# Design review: a minibinder against an Acidobacteriota DUF465 protein

The target is a DUF465 domain-containing protein from Acidobacteriota, and the sequence used may be just one domain of it.

Target sequence: MIVAMIDANHISERLASLRLEMSDLRVANARYWSRKEHTALDKQASALRQQRLIEIKLELADMSKRCA

Starting binder, 83 residues: NKKEKDVEGALSEEDIDIIKEFIEKNLEKFDEKALIALIGILGDFYIDAKKAGFERRAKRIKKLIKKLAKRLIKKRKEKKKKQ

Co-folded model of the target and the binder:
């Protein structure tokens, strides 16, 4: 449902989900950076995590538009 | 002007403008769960801005965190009065 009236609970749940995901991504990145050697697969996973962090910024912006 | 520090996911001034408007328009509508989540998210962005040396951005983010925290405290007091 794309109508703005699912605003309060949907916003709450989405924000909580984004916070948890952001925390998980940051922990995974910290573990990655703590290692001296990275496989190609590790490097790819790190790049995907950074892309996801960028997407989280965009999702916050999208929520602003939807709640207007 | 692309800086090395942008790689760490710091918010741009435009990102902060959008988030500020979002918060200000919806401040009274946010429940405690939303307020706690926003404070956490912005706290992480604040750390990123400070590490990147973006003092103006960090100051703006901190101001938003303070606004959310004040609202959270107010809502907790209102909940306590309802039993």
């Amino acid at each position: 449902m794309i109508v703005a009236m699912i605003d309060a609970n949907h916003i709450s749940e989405r924000l909580a989900s984004l916070r948890l995901e952001m925390s998980d991504l940051r922990v995974a990145n910290a573990r990655y950076w703590s290692r001296k050697e990275h496989t190609a697969l590790d490097k790819q996973a790190s790049a995907l995590r950074q892309q996801r962090l960028i997407e989280i910024k965009l999702e916050l912006a999208d929520m602003s538009k939807r709640c207007a | 002007n692309k800086k090395e520090k942008d790689v760490e996911g710091a918010l741009s001034e435009e990102d902060i403008d959008i988030i500020k408007e979002f918060i200000e328009k919806n401040l009274e509508k946010f429940d405690e769960k939303a307020l706690i989540a926003l404070i956490g998210i912005l706290g992480d962005f604040y750390i990123d801005a400070k590490k990147a040396g973006f003092e103006r951005r960090a100051k703006r983010i901190k101001k938003l965190i303070k606004k959310l925290a004040k609202r959270l405290i107010k809502k907790r007091k209102e909940k306590k009065k309802k039993q």

The site is almost entirely helical. It takes in target residues from Ala8 to Trp33 and from Gln50 to the terminal Ala68, mixing nonpolar side chains with polar and charged ones.

All structures and binding effects described here are computed predictions, not measurements. Each trial makes two substitutions in the current lead, initially the starting binder.

## 1. G9D and A34S

The predicted binding change for G9D with A34S is a decrease. In the current lead, Gly9 in helix 1 makes a backbone hydrogen bond to target Lys57, and Ala34 in helix 3 rests against target Ser12. The variant cannot be placed reliably on the target, so contacts cannot identify the cause. Both substitutions are dropped.

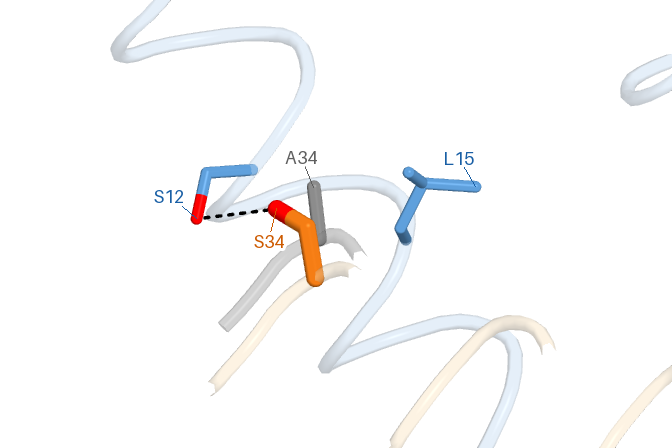
A34S beside target Ser12 and Leu15, with the old side chain gray, the new one orange and target residues blue. Dashes in these pictures mark polar contacts in a single prediction; the text counts only contacts that most of the models share.

## 2. A37R and D44E

Checked in silico, A37R with D44E looks like a downgrade. Both sit in helix 3, where Ala37 meets target Leu15 and Asp44 contacts target Met22 and forms a salt bridge with Arg26. The variant has no dependable pose. Glutamate preserves the charge, which makes the bulky arginine the likelier cause. Neither is kept.

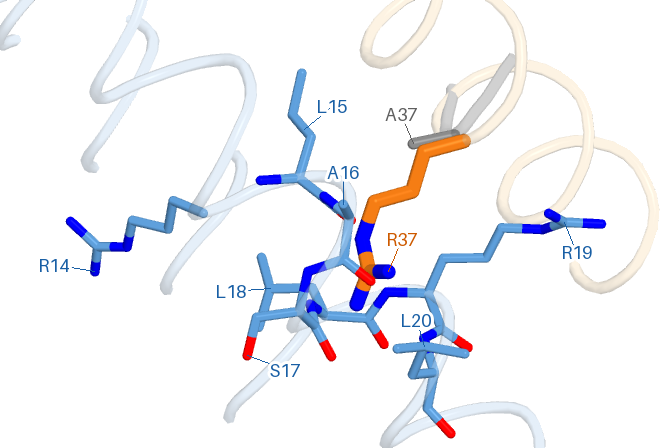
A37R, laid onto the earlier design's pose, near target Leu15, Ala16 and Arg19.

## 3. I18L and D44M

If the binder takes on I18L and D44M, its engagement is predicted to be greatly enhanced. Position 18 in helix 2 shifts from target Ala61 to Lys65 and gains a backbone hydrogen bond to Ser64. Met44 gives up the salt bridge but lies against target Met22, Ser23 and Arg26, while binder Ile41 gains target Leu60.

Flexible, nonpolar methionine plausibly suits a surface formed partly by another methionine and an arginine's hydrocarbon stem, though either substitution could drive the gain. This becomes the current lead.

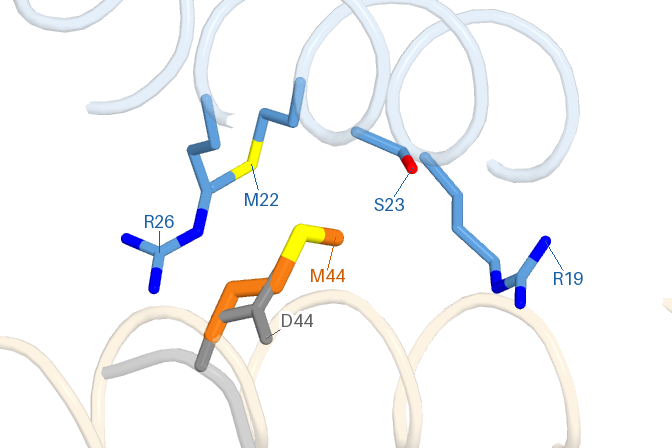
D44M among target Arg19, Met22, Ser23 and Arg26.

## 4. D15E and F22I

For D15E with F22I, both in helix 2, computed binding decreases. Glu15 keeps aspartate's salt bridge to target Lys57. Phe22 spans target Met63, Ser64 and Cys67, whereas Ile22 meets Ala61 and Ser64, and binder Leu18 loses its hydrogen bond. These shifts point tentatively to position 22. The current lead stands.

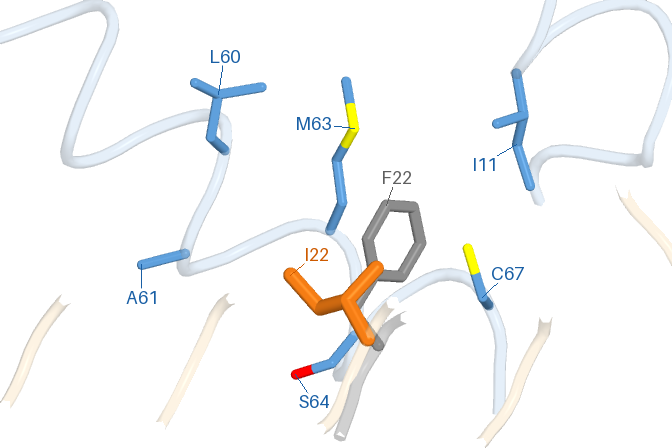
F22I near target Ala61, Met63, Ser64 and Cys67.

## 5. K5V and F30L

In the model, K5V with F30L looks like a wash. Position 5 in helix 1 only grazes target Trp33 with either side chain. Loop residue 30 loses a faint contact with target Ile11, and binder Lys33 leaves target Ala16. These contacts appear to matter little, and the pair is not adopted.

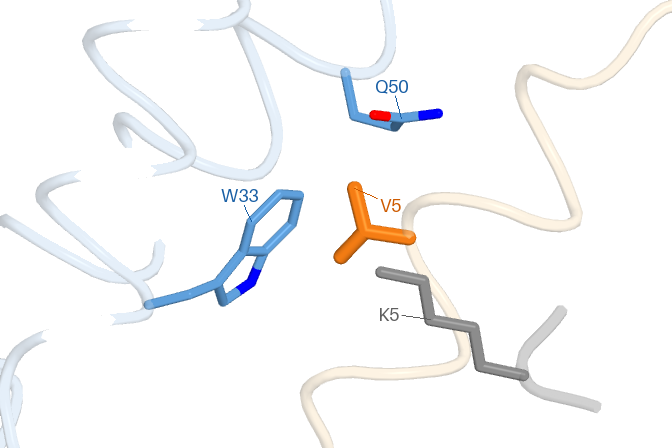
K5V near target Trp33 and Gln50, with the old binder laid onto the new pose.

## 6. K29I and A37K

With K29I and A37K, engagement is expected to be severely impaired. Lys29 in helix 2 has no lasting target contact, while Ala37 lies against target Leu15 and Arg19. No reliable pose emerges. A lysine at 37 may crowd the interface and repel that arginine. The pair is dropped.

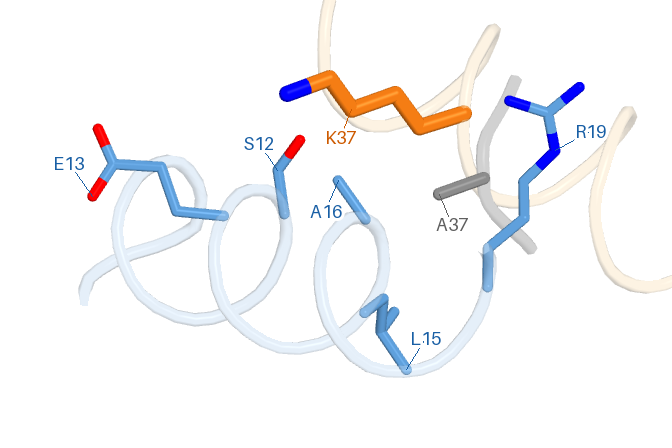
A37K facing target Leu15, Ala16 and Arg19.

## 7. K29M and A37L

The predicted change for K29M with A37L is a large decrease. The same two positions change, and again the binder cannot be placed with confidence. Leucine is uncharged, so size is the simplest explanation covering all three replacements of Ala37, although none is tested alone. The current lead is unchanged.

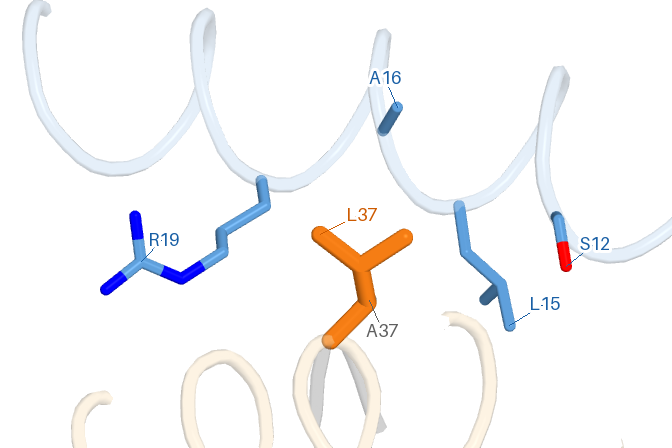
A37L facing target Ser12, Leu15, Ala16 and Arg19.

## 8. F22L and D31Y

Checked in silico, F22L with D31Y comes out about even. Leu22 retains phenylalanine's contacts with target Met63, Ser64 and Cys67, suggesting that a ring is not essential. Loop residue 31 trades a hydrogen bond to target Ser12 for packing against Ala8, Asn9 and Ser12, while binder Lys33 loses that serine. Neither substitution is carried forward.

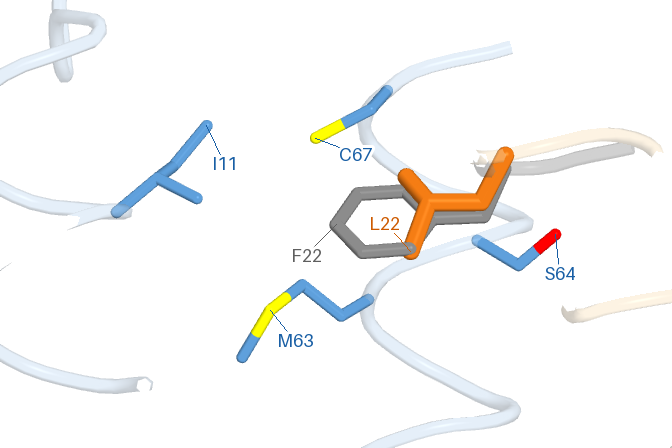
F22L beside target Met63, Ser64 and Cys67.

## 9. K25M and F45G

If the binder takes on K25M and F45G, its modelled engagement is greatly impaired. Phe45 in helix 3 bridges target Met22, Lys57 and Leu60. Glycine holds none of them, and binder Ala37 also loses target Arg19. Position 25 gives up only glancing contacts with target Cys67 and Ala68, so the missing ring, perhaps with a loosened helix, is the probable cause. Both are discarded.

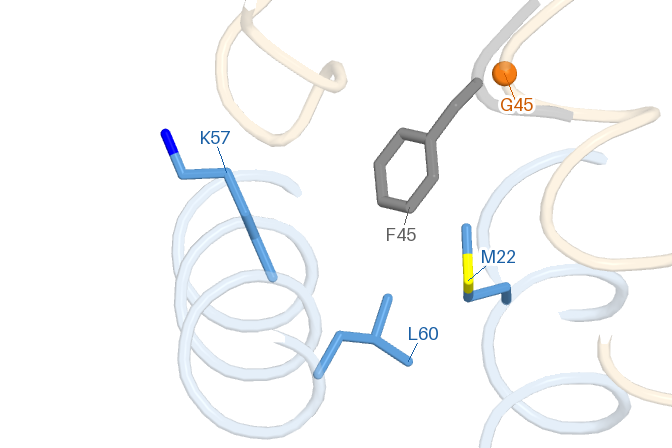
F45G opposite target Met22, Lys57 and Leu60.

## 10. K5A and K29A

The computed binding change for K5A with K29A is an increase. Where Lys5 only brushes target Trp33, Ala5 settles against it and makes a backbone hydrogen bond to target Gln50. Binder Lys2 and Lys25 gain target Trp33 and Ala68 respectively, although binder Asp15 loses its packing with target Lys57 and binder Leu18 its hydrogen bond.

A smaller residue may let helix 1 approach more closely. Position 29 stays off the interface, but alanine there could stabilize helix 2. This variant becomes the current lead.

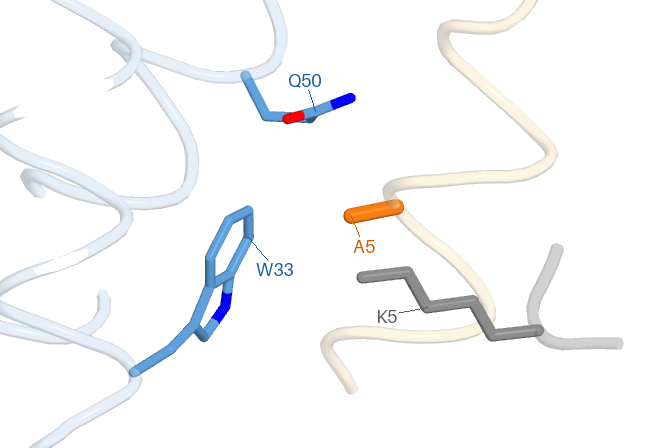
K5A near target Trp33 and Gln50, with the old binder laid onto the new pose.

## 11. F30M and I36K

In silico, F30M with I36K looks like a step down. Position 30 has no persistent contact before or after, and position 36 in helix 3 still skims target Arg19. Farther away, binder Lys2 and Ala5 lose target Trp33, and the Ala5 bond to target Gln50 disappears. Local contacts do not explain this. Neither substitution is kept.

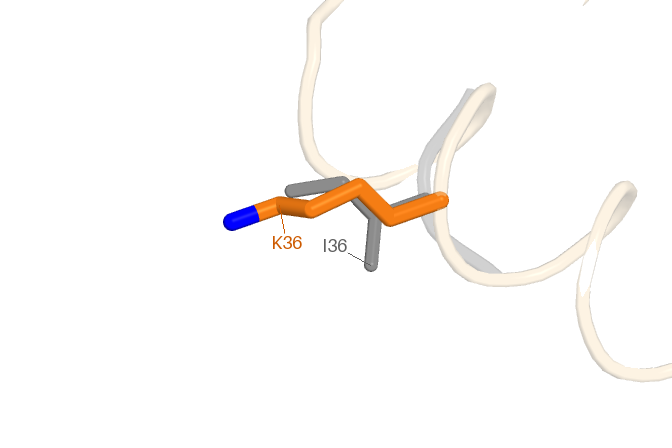
I36K, with no target residue close enough to be drawn.

## 12. F22P and G40A

With F22P and G40A, engagement is predicted to be sharply impaired. Position 22 keeps target Ser64 but exchanges Met63 and Cys67 for Lys65, while Ala40 firms up a faint contact with target Arg19. Binder Asn26 and Phe30 gain contacts as binder Lys2, Glu8 and Lys25 lose them. Proline lacks a backbone amide hydrogen and may distort helix 2. The current lead stands.

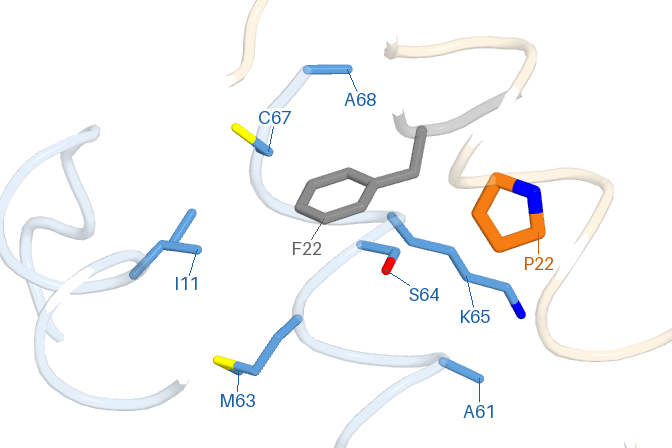
F22P near target Met63, Ser64, Lys65 and Cys67.

## 13. F22T and I41F

For F22T with I41F, predicted binding falls steeply. In the current lead, Phe22 covers target Met63, Ser64 and Cys67, and Ile41 in helix 3 fits against target Leu15, Arg19 and Met22. The variant yields no trustworthy pose. Threonine may underfill one patch, or phenylalanine overfill the other. Both are dropped.

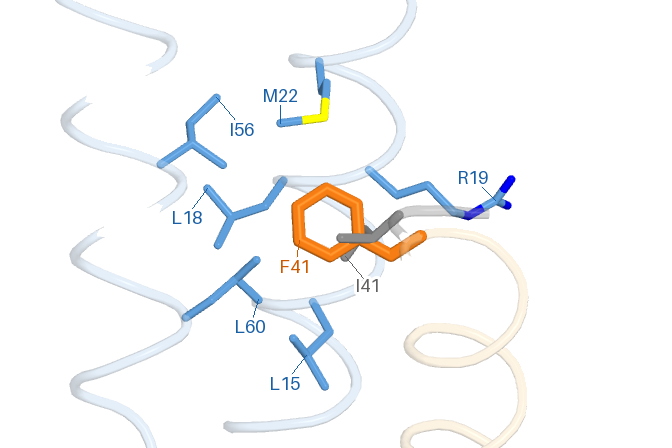
I41F among target Leu15, Arg19, Met22 and Leu60.

## 14. G9T and A34I

Checked in silico, G9T with A34I looks like an upgrade. Gly9 by now only grazes target Gln50 and Lys57, whereas Thr9 rests on target Leu53. Ile34 keeps alanine's contact with target Ser12. Binder Ala5, Glu8 and Asp31 lose interactions with target Trp33, Ile54 and Ser12 respectively.

Added nonpolar surface may be what helps, since the aspartate and serine of trial 1 offer little of it. Both substitutions enter the current lead.

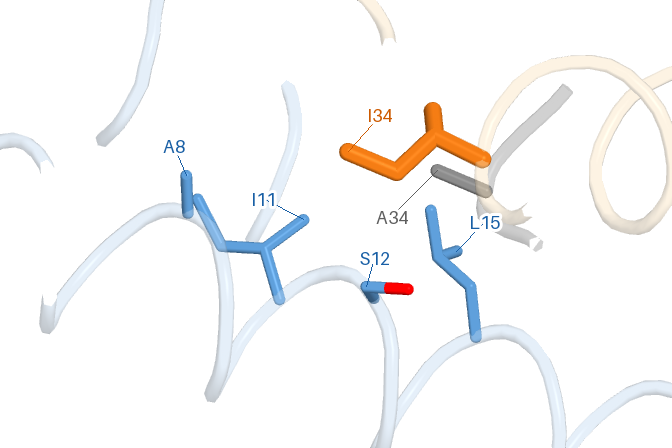
A34I beside target Ala8, Ile11, Ser12 and Leu15.

## 15. K2Q and K25R

If the binder takes on K2Q and K25R, its engagement is expected to be preserved. Gln2 still meets target Trp33 and Arg25 still meets target Ala68, so other long polar side chains appear able to stand in for these lysines. The current lead is retained.

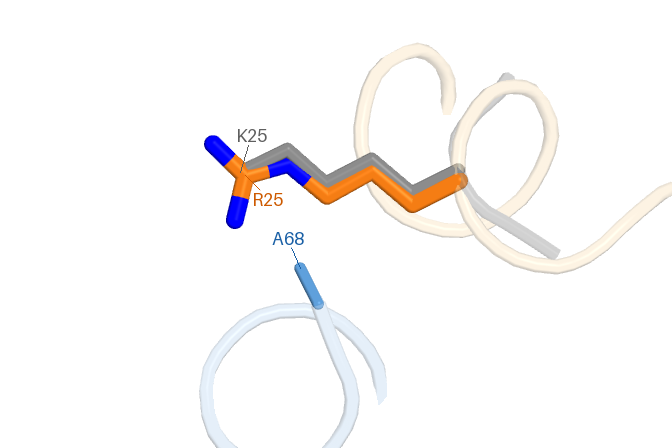
K25R beside target Ala68.

## 16. K2Y and F22I

The modelled binding change for K2Y with F22I is a large decrease. Tyr2 keeps target Trp33, and position 22 adds target Ala68 to Ser64 and Cys67. Binder Ile41 gains target Met22 and Leu60, but binder Ile19 and Glu21 lose target Leu60 and Ala68, and binder Asn26 loses its hydrogen bond to the target Cys67 backbone.

As in trial 4, isoleucine's branching near the backbone may unsettle helix 2, though tyrosine could contribute. Neither is kept.

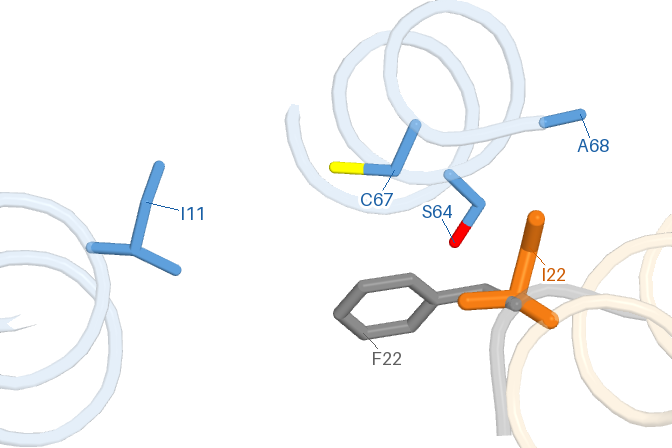
F22I near target Ser64, Cys67 and Ala68.

## 17. I19V and K33T

In the model, I19V with K33T looks like a wash. The shorter Val19 in helix 2 still reaches target Leu60. In helix 3, lysine's packing against target Ser12 gives way to marginal threonine contacts with Ser12 and Ala16, apparently at little cost. The pair is not adopted.

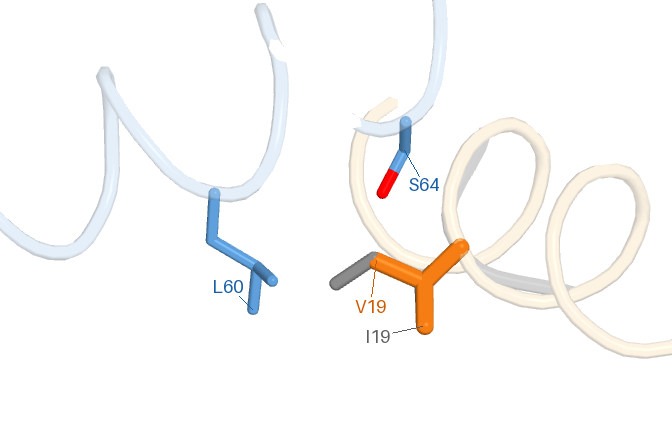
I19V near target Leu60 and Ser64.

## 18. I19V and I36E

With I19V and I36E, predicted engagement is preserved. Val19 again keeps target Leu60. Glu36, like isoleucine, only skims target Arg19, forming no salt bridge despite the opposite charge. The current lead stands.

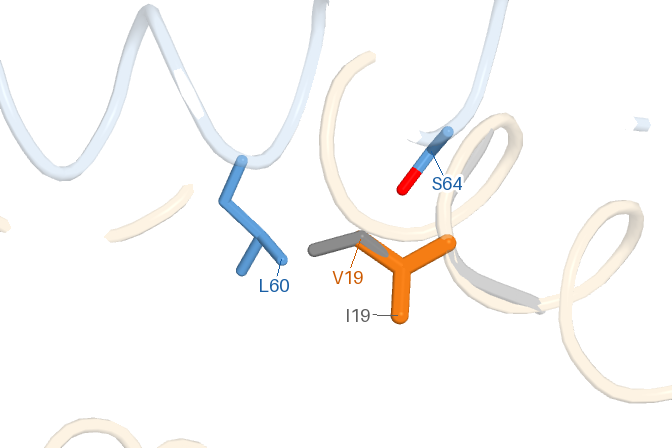
I19V beside target Leu60 and Ser64.

## The final design and what the target favors

The best design comes from trial 14 and carries K5A, G9T, I18L, K29A, A34I and D44M. It is predicted to bind far better than the starting binder, with a confidently modelled interface.

Final sequence: NKKEADVETALSEEDIDLIKEFIEKNLEAFDEKILIALIGILGMFYIDAKKAGFERRAKRIKKLIKKLAKRLIKKRKEKKKKQ

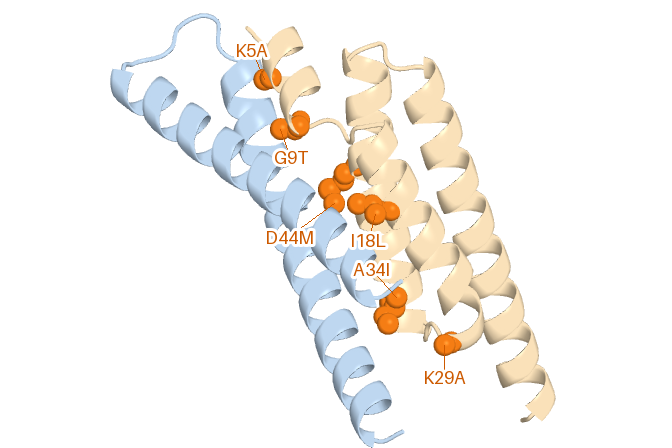
The final complex, with the target pale blue, the binder pale orange and side chains that differ from the start as orange spheres.

Because substitutions come in pairs, preferences at single positions are inferences. The predictions favor a largely nonpolar face on binder helix 3: small Ala37 against target Leu15, aliphatic Leu38 and Ile41 beside it, and large Phe45 bridging target Met22, Lys57 and Leu60. Binder Ile34 and Met44 each arrive in an improving pair, and binder Asp48 supplies a salt bridge to target Arg26.

On helix 2, they favor leucine at 18, isoleucine or valine at 19, and phenylalanine or possibly leucine at 22, facing the target stretch from Leu60 to Cys67. On helix 1, they favor alanine at 5 near target Gln50 and threonine at 9 against target Leu53.

The predictions argue against enlarging binder position 37, removing the side chain at 45, or placing proline or a β-branched residue at 22.